Researcher: The target is a bacterial L-rhamnose 1-epimerase: MSPRAPQRHAFVVGVRPEHRERYLDLHRAVWPQVEQTLREANITNYSIFLTGDTLFAYYEYVGDDHEADLARVAADPVSQEWWTHTDPCQRRIAEERVPGALWQPIDEIWHLS

The starting nanobody is: EVQLLESGGGEVQPGGSLRLSCAASGFFTKYDLFSWYRQAPGKQREWVSVIVGEDVTFYAESVKGRFTISRDNAKNTLYLQMSSLRAEDTAVYYCAKRLYWPFSLSDEYWGQGTLVTVKP

In silico complex, binder last:
């Protein structure tokens, strides 16, 4: 019996140069309740990478209903408060596949399990 | 720019029903998150219900089982069906729209509100 493969999701956003250090500082100690909300939403292997002024995020989803779990994250008051600190450090990118969103989804073009 | 307009408020007896509507300019997408909020006199605005995408819904405990949120994409309209109304449901009801997008806030658009009065 093969294990069920997780869904893979990746995103990009800019970091504002004047807030780069604050962004890094925030992520040295992400609030425990924010982390717990992500775990309860079946999100795992979540990393944020930085190159130049570009942030790249990757996570894997192992639950049964991705949209419902993301809606629970979006509705969480502690996560919303956390984002009031991280959002001002981020910059929208020029090519918006989802108009008005900070993090923009990107395509997976190859995968090796 | 999104414009939202609530309607359907009015006076109702306890135990009665109302359906609120929220007409939106522009098209609904699968990324939309629509909410109802309410604000009673002298109280802070409180969340009532949310619909995410097509049909993922959540409700405040105080209204669960009595209120139903829905959307009609063809009419660009959000609904709140309210039943078994109580005096504590008296409030100005607001609809709001934002993106349900992971790990960030987005611009949030609000309507002007519609008054619901449940007679004591």
């Amino acid at each position: 019996m093969s294990p069920r493969a997780p869904q893979r999701h990746a995103f990009v956003v800019g970091v504002r140069p004047e807030h780069r250090e604050r962004y890094l500082d925030l992520h040295r100690a992400v609030w425990p309740q924010v982390e717990q909300t992500l775990r309860e939403a079946n999100i795992t292997n979540y990393s944020i990478f930085l190159t130049g002024d570009t942030l790249f995020a990757y996570y894997e989803y192992v639950g049964d209903d991705h949209e419902a779990d993301l809606a629970r994250v979006a509705a969480d008051p502690v996560s919303q408060e956390w984002w009031t600190h991280t959002d001002p450090c981020q910059r929208r990118i020029a090519e918006e596949r989802v108009p008005g969103a900070l993090w923009q989804p990107i395509d997976e073009i190859w995968h090796l399990s | 720019e999104v414009q939202l307009l609530e309607s359907g408020g009015g006076e109702v007896q306890p135990g009665g029903s109302l359906r609120l509507s929220c007409a939106a300019s522009g098209f609904f997408t699968k990324y939309d998150l629509f909410s109802w909020y309410r604000q009673a006199p002298g109280k802070q605005r409180e969340w009532v219900s949310v619909i995410v995408g097509e049909d993922v819904t959540f409700y405040a405990e105080s209204v669960k089982g009595r209120f139903t949120i829905s959307r009609d994409n063809a009419k660009n309209t959000l609904y709140l069906q309210m039943s078994s109304l109580r005096a504590e449901d008296t409030a100005v009801y607001y609809c709001a729209k934002r993106l349900y997008w992971p790990f960030s806030l987005s611009d949030e658009y609000w309507g002007q509100g519609t008054l619901v009065t449940v007679k004591p």

How does it sit?

Modeller: The structures and binding changes here are all computed predictions, not observations. Numbering runs sequentially along each chain, with no antibody scheme. CDR3 makes most of the contacts: its Trp101 lies against target Phe11, Val98, Ala101, Trp103 and Pro105, and its Phe103 against target Leu38, Ile43, Tyr46 and Tyr59. CDR2 rests on the target helix carrying Ala71. Each round modifies the best design so far, the reference, and is judged against it.

Researcher: What does L33W do in CDR1?

Modeller: It is expected to hurt. Leu33 only grazes target Ala74, and the tryptophan variant cannot be placed reliably, so the contacts leave the cause open.

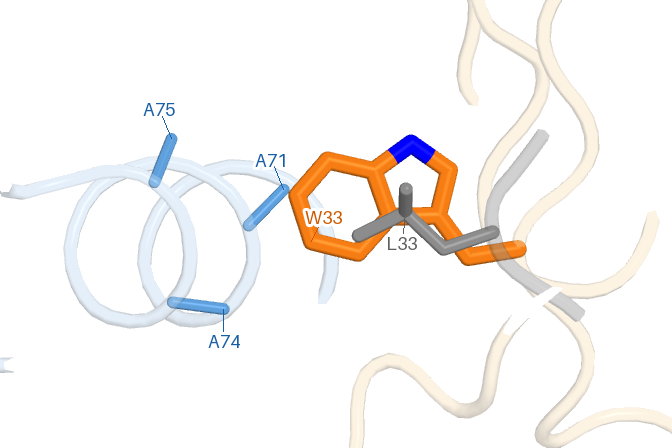
L33W near target Ala71, Ala74 and Ala75, with the old side chain gray, the new one orange and target residues blue. In every panel, a dashed line is a polar contact in that particular model; the description keeps to bonds found in a majority of the models.

Researcher: And L105H, in CDR3?

Modeller: The calculation disfavors it. Leu105 lies against target Gln80 and Trp83, its backbone hydrogen-bonding to target Asp87. Histidine's placement is uncertain, but a polar ring may suit that surface less than leucine does.

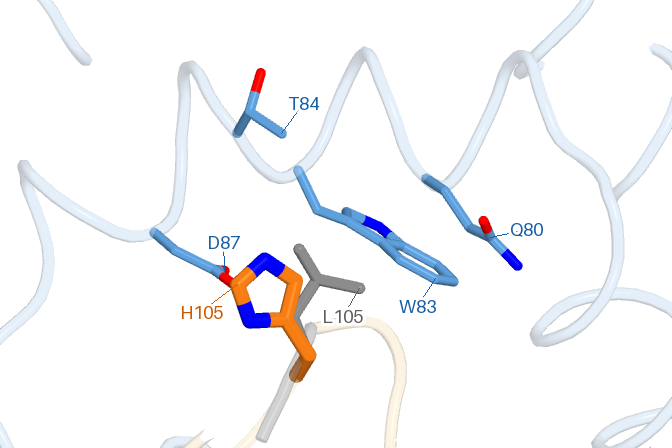
L105H beside target Gln80, Trp83 and Asp87.

Researcher: What about Y31D+V56L?

Modeller: The pair is predicted to be damaging. Binder Tyr31 touches target Val98, and binder Val56 target Ala68. Without a dependable structure or separate variants, neither replacement can take the blame.

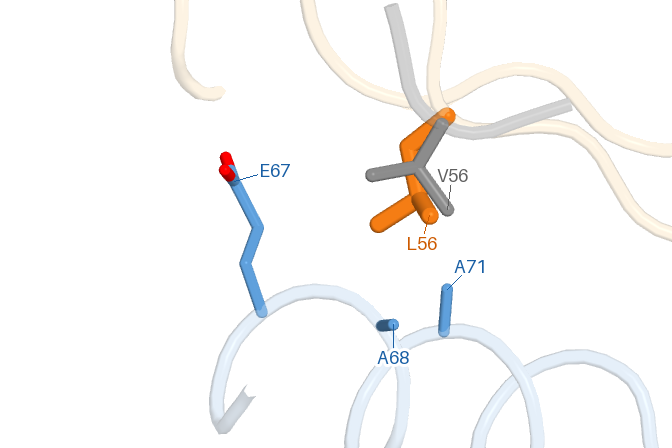
V56L near target Glu67, Ala68 and Ala71.

Researcher: How does V52M fare in CDR2?

Modeller: It is disfavored. Val52 sits against target Ala71, where a longer side chain may lack room, though the variant's pose is unresolved.

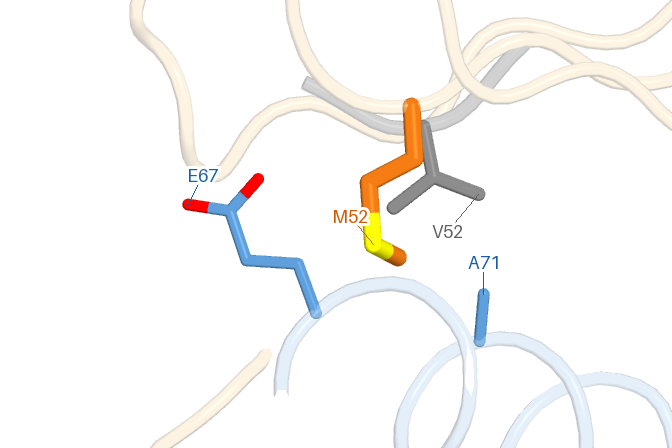
V52M laid onto the earlier design's pose, by target Glu67 and Ala71.

Researcher: And W101L+S104K?

Modeller: Together they are expected to hurt. Binder Trp101 covers a nonpolar patch and hydrogen-bonds to the backbone of target Trp103, while binder Ser104 touches target Leu102. Leucine cannot make that bond, and lysine adds bulk and charge, but no trustworthy pose shows what matters.

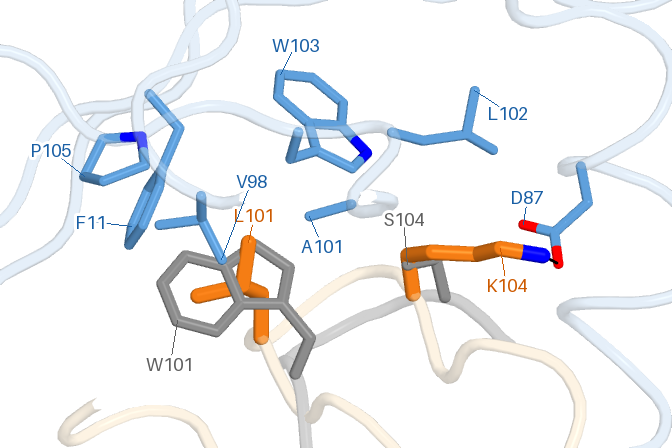
W101L+S104K among target Phe11, Val98, Leu102 and Trp103.

Researcher: What happens with R98M in CDR3?

Modeller: It is strongly favored by the calculation and becomes the reference. Arg98 hydrogen-bonds to the backbone of target Ala74, whereas Met98 has no lasting target contact. Elsewhere, binder Lys30 gains a salt bridge to target Glu67, and binder Leu33 settles against Ala74. Binder Tyr31, Val56 and Phe58 leave target Val98, Ala68 and Ala71, respectively. The benefit seems indirect: removing a charged side chain may let the loops seat differently.

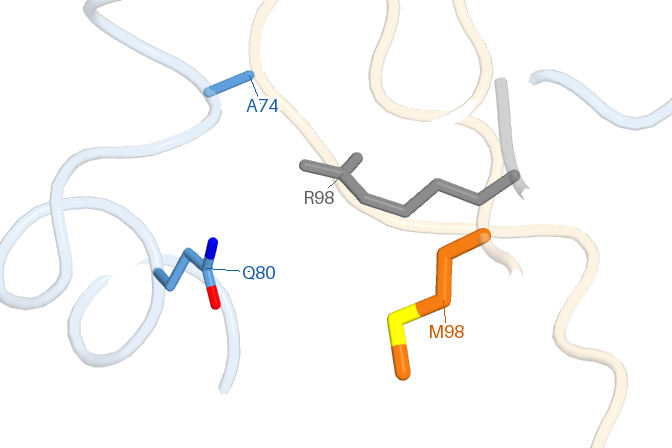
R98M near target Ala74 and Gln80.

Researcher: With Met98 in place, what about V52A+F58N?

Modeller: This pair is expected to help and is carried forward. Val52 now touches target Ala71, Ala74 and Ala75; alanine keeps only Ala71. Phe58 lies across target Ala75, Asp76 and Pro77; asparagine stays against Ala75 and hydrogen-bonds to its backbone. Smaller side chains and a polar bond may suit this alanine-rich helix, but the credit cannot be divided.

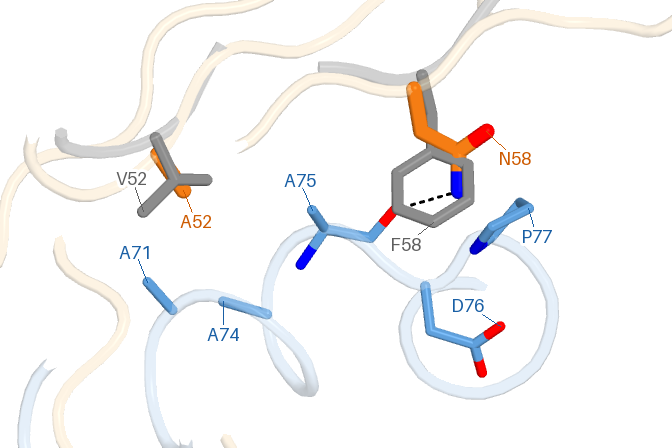
V52A+F58N along target Ala71, Ala74, Ala75, Asp76 and Pro77.

Researcher: And V50Y, also in CDR2?

Modeller: It is predicted to be very damaging. Val50 rests on target Ala75. The variant has no reliable pose, perhaps because a tyrosine ring cannot fit so close to the helix.

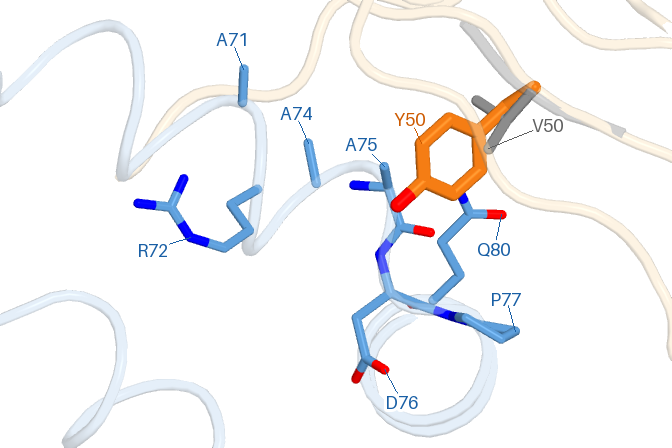
V50Y laid onto the earlier design's pose, around target Ala74, Ala75 and Pro77.

Researcher: What does W101G do?

Modeller: The calculation disfavors it. In this reference, Trp101 contacts target Phe11, Leu70 and Val98; glycine merely brushes target Phe11, Tyr59 and Leu70. Binder Ser106 also loses its hydrogen bond to the backbone of target Gly100. Removing the ring probably leaves nonpolar surface uncovered and loosens the loop.

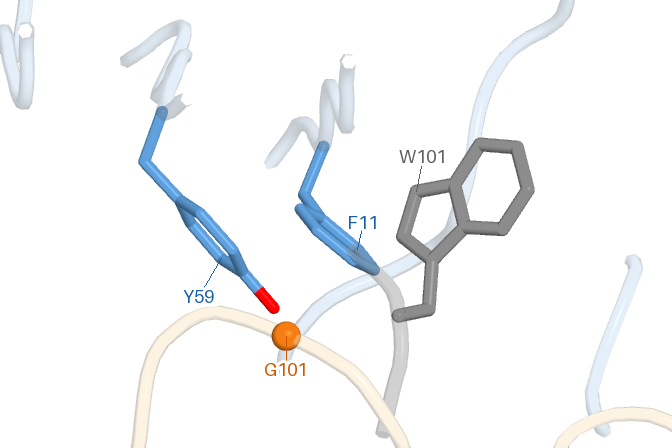
W101G by target Phe11 and Tyr59, with the old binder laid onto the new pose.

Researcher: How about S104M?

Modeller: That replacement is expected to hurt. Serine lightly touches target Trp83, Asp87, Leu102 and Trp103, while methionine presses against target Ala101 and Leu102. Firmer contact brings no benefit, which suggests that the loop prefers a small residue here.

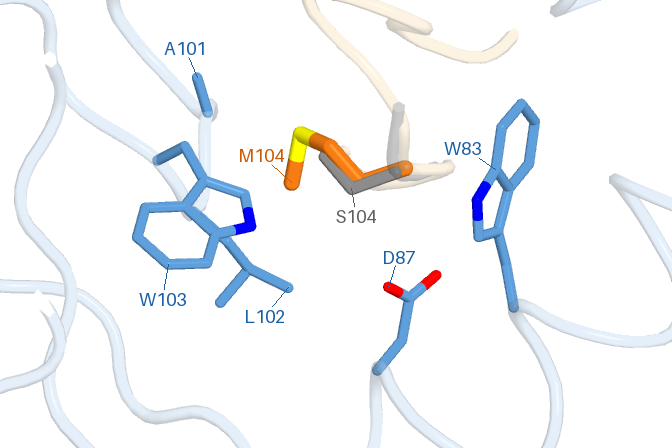
S104M beside target Asp87, Ala101 and Leu102.

Researcher: And A52K?

Modeller: It is heavily disfavored. Alanine sits on target Ala71, but lysine reaches target Glu67 and the pose shifts. Binder Trp47, Val50 and Val56 come away from target Pro77, Ala75 and Ala71, respectively. As with methionine, length probably prevents a close approach to the helix.

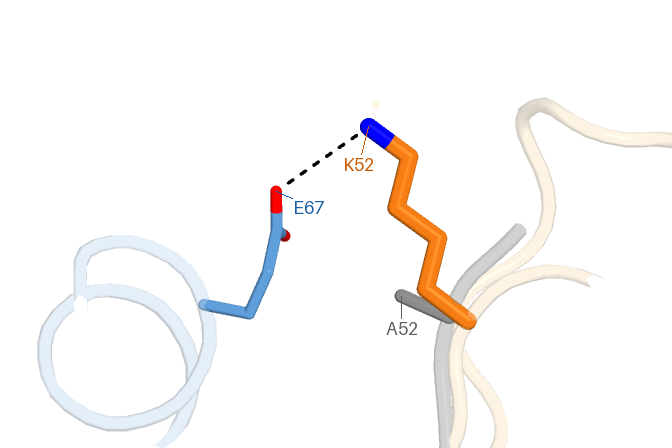
A52K near target Glu67, with the old binder laid onto the new pose.

Researcher: What about P102L in CDR3?

Modeller: It is predicted to be damaging. Proline contacts target Phe11 and Trp103; leucine contacts target Phe11 and Tyr59. Binder Trp101 gains contact with target Ala101 and Trp103, including a bond to the latter's backbone, but binder Tyr100 loses target Leu70. Proline's rigidity may matter more than those gains.

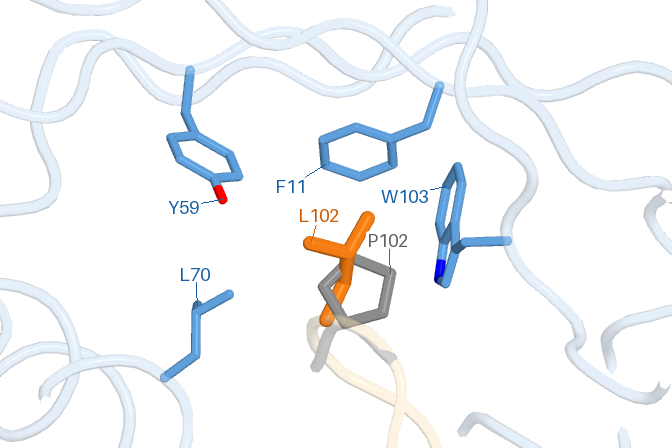
P102L among target Phe11, Tyr59, Leu70 and Trp103.

Researcher: How does L33V compare?

Modeller: It is disfavored by the calculation. Leu33 now rests on target Ala74, which the shorter valine scarcely reaches. Binder Tyr100 trades target Ala71 for Trp83, and binder Trp101 gains target Ala101. With tryptophan also disfavored earlier, leucine seems a suitable size.

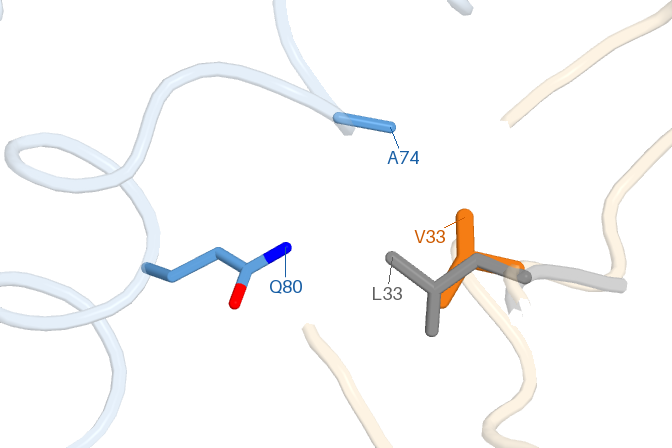
L33V near target Ala74 and Gln80.

Researcher: And F103I?

Modeller: It is expected to hurt. Binder Phe103 nestles among target Leu38, Ile43, Tyr46, Tyr59, Leu70, Val73 and Trp83, its backbone hydrogen-bonding to Trp83. Isoleucine loses Ile43, Val73 and that bond, although binder Tyr31 picks up target Glu67. It probably underfills this hydrophobic pocket.

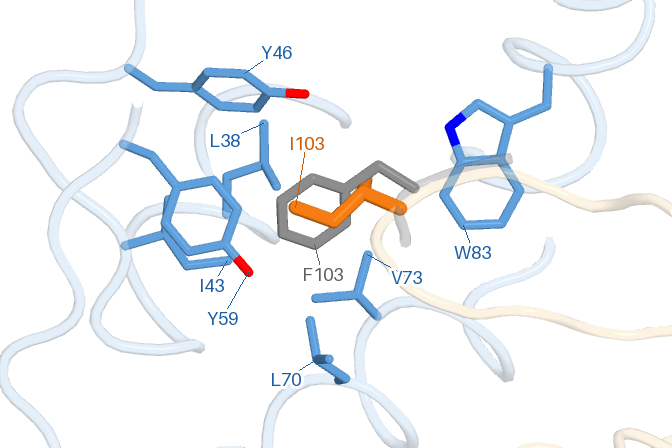
F103I among target Leu38, Ile43, Tyr46, Tyr59, Val73 and Trp83.

Researcher: What does W101F do?

Modeller: It is predicted to be advantageous and becomes the reference. Phenylalanine keeps target Phe11 and Val98, gives up Leu70, and adds Ala101 and Pro105. Binder Pro102 now reaches target Tyr59 and Leu70. A smaller aromatic ring may cover the patch, as glycine cannot, while letting its neighbor settle in.

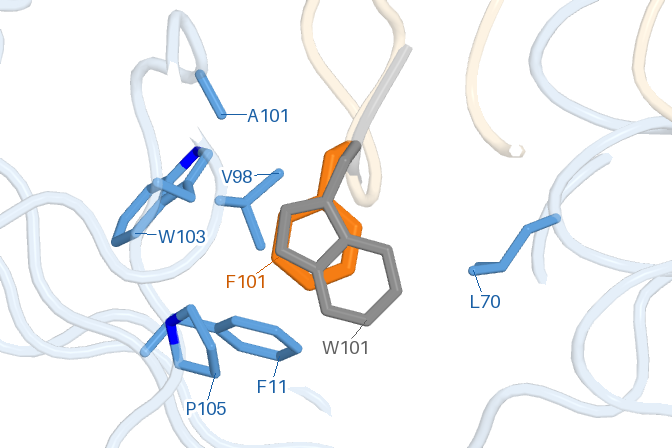
W101F among target Phe11, Leu70, Val98, Ala101 and Pro105.

Researcher: On that background, what about G53I+P102L?

Modeller: The calculation disfavors the combination. Binder Gly53 skims target Ala71, and isoleucine only skims Glu67 and Ala71. Leucine loses proline's contact with target Leu70. Binder Glu54 meets target Ala68 but also nears target Asp65 and Glu67, which may repel it. Binder Lys30, Tyr100 and Phe101 lose packing against target Glu67, Ala71 and Phe11, respectively. P102L was disfavored alone, so G53I's share is unclear.

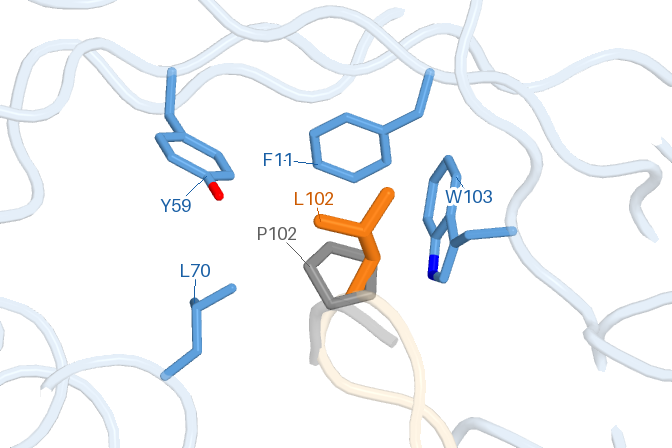
P102L beside target Phe11, Tyr59, Leu70 and Trp103.

Researcher: And S104W?

Modeller: It is expected to hurt badly. Both serine and tryptophan contact target Leu102, so the contacts don't explain it. Crowding is plausible and would fit the methionine result.

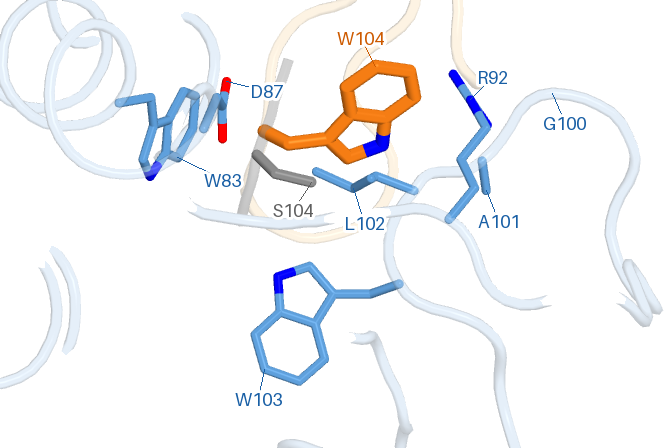
S104W near target Trp83, Asp87, Arg92 and Leu102.

Researcher: How does F101G+S104R fare?

Modeller: It is predicted to be severely damaging. It removes the ring lying against target Phe11, Val98, Ala101 and Pro105, and replaces the serine beside target Leu102 with a long, charged residue. No dependable pose emerges, and earlier rounds suggest both replacements could contribute.

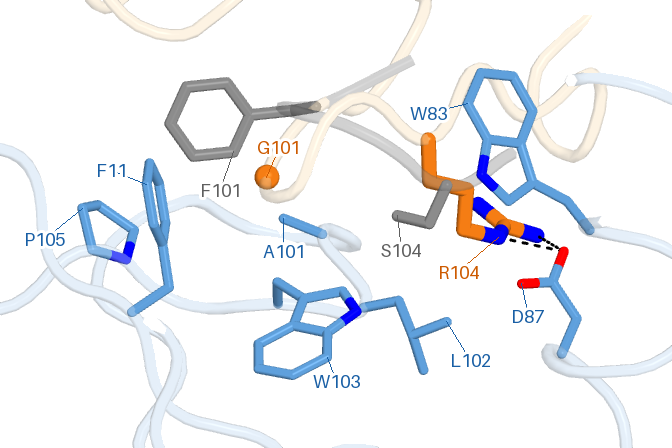
F101G+S104R among target Phe11, Asp87, Leu102 and Pro105.

Researcher: Which design ranks best overall?

Modeller: The one carrying R98M+V52A+F58N+W101F. It is strongly favored over the start, and its interface is confidently predicted: EVQLLESGGGEVQPGGSLRLSCAASGFFTKYDLFSWYRQAPGKQREWVSVIAGEDVTNYAESVKGRFTISRDNAKNTLYLQMSSLRAEDTAVYYCAKMLYFPFSLSDEYWGQGTLVTVKP

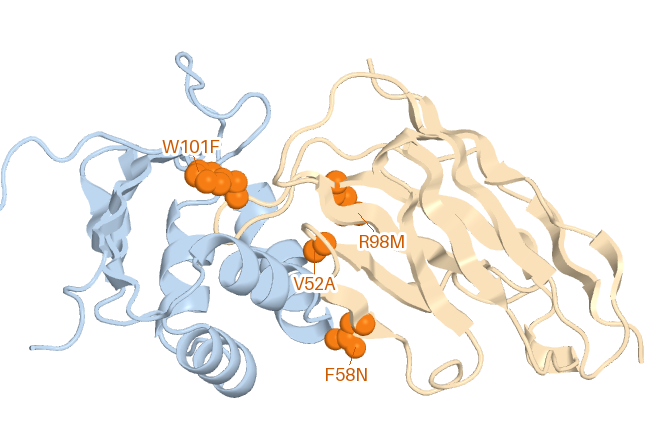
The whole final complex, target pale blue and binder pale orange, with side chains that differ from the start as orange spheres.

Researcher: What does this target want from a binder?

Modeller: The predictions favor a largely hydrophobic CDR3: Phe101 on the patch around target Phe11, a rigid Pro102 beside it, Phe103 filling the pocket lined by target Leu38 and Tyr46, and Leu105 against target Trp83. At binder position 98, they strongly prefer uncharged methionine to arginine, even without steady contact.

Along the target's alanine-rich helix, they favor binder Leu33, a compact Val50, and Ala52 together with a hydrogen-bonding Asn58. Binder Lys30 pairs with target Glu67, though no round tests it directly.

They argue against bulky replacements at binder positions 50, 52 and 104, against losing the aromatic rings at 101 and 103, and against trading Pro102 for leucine.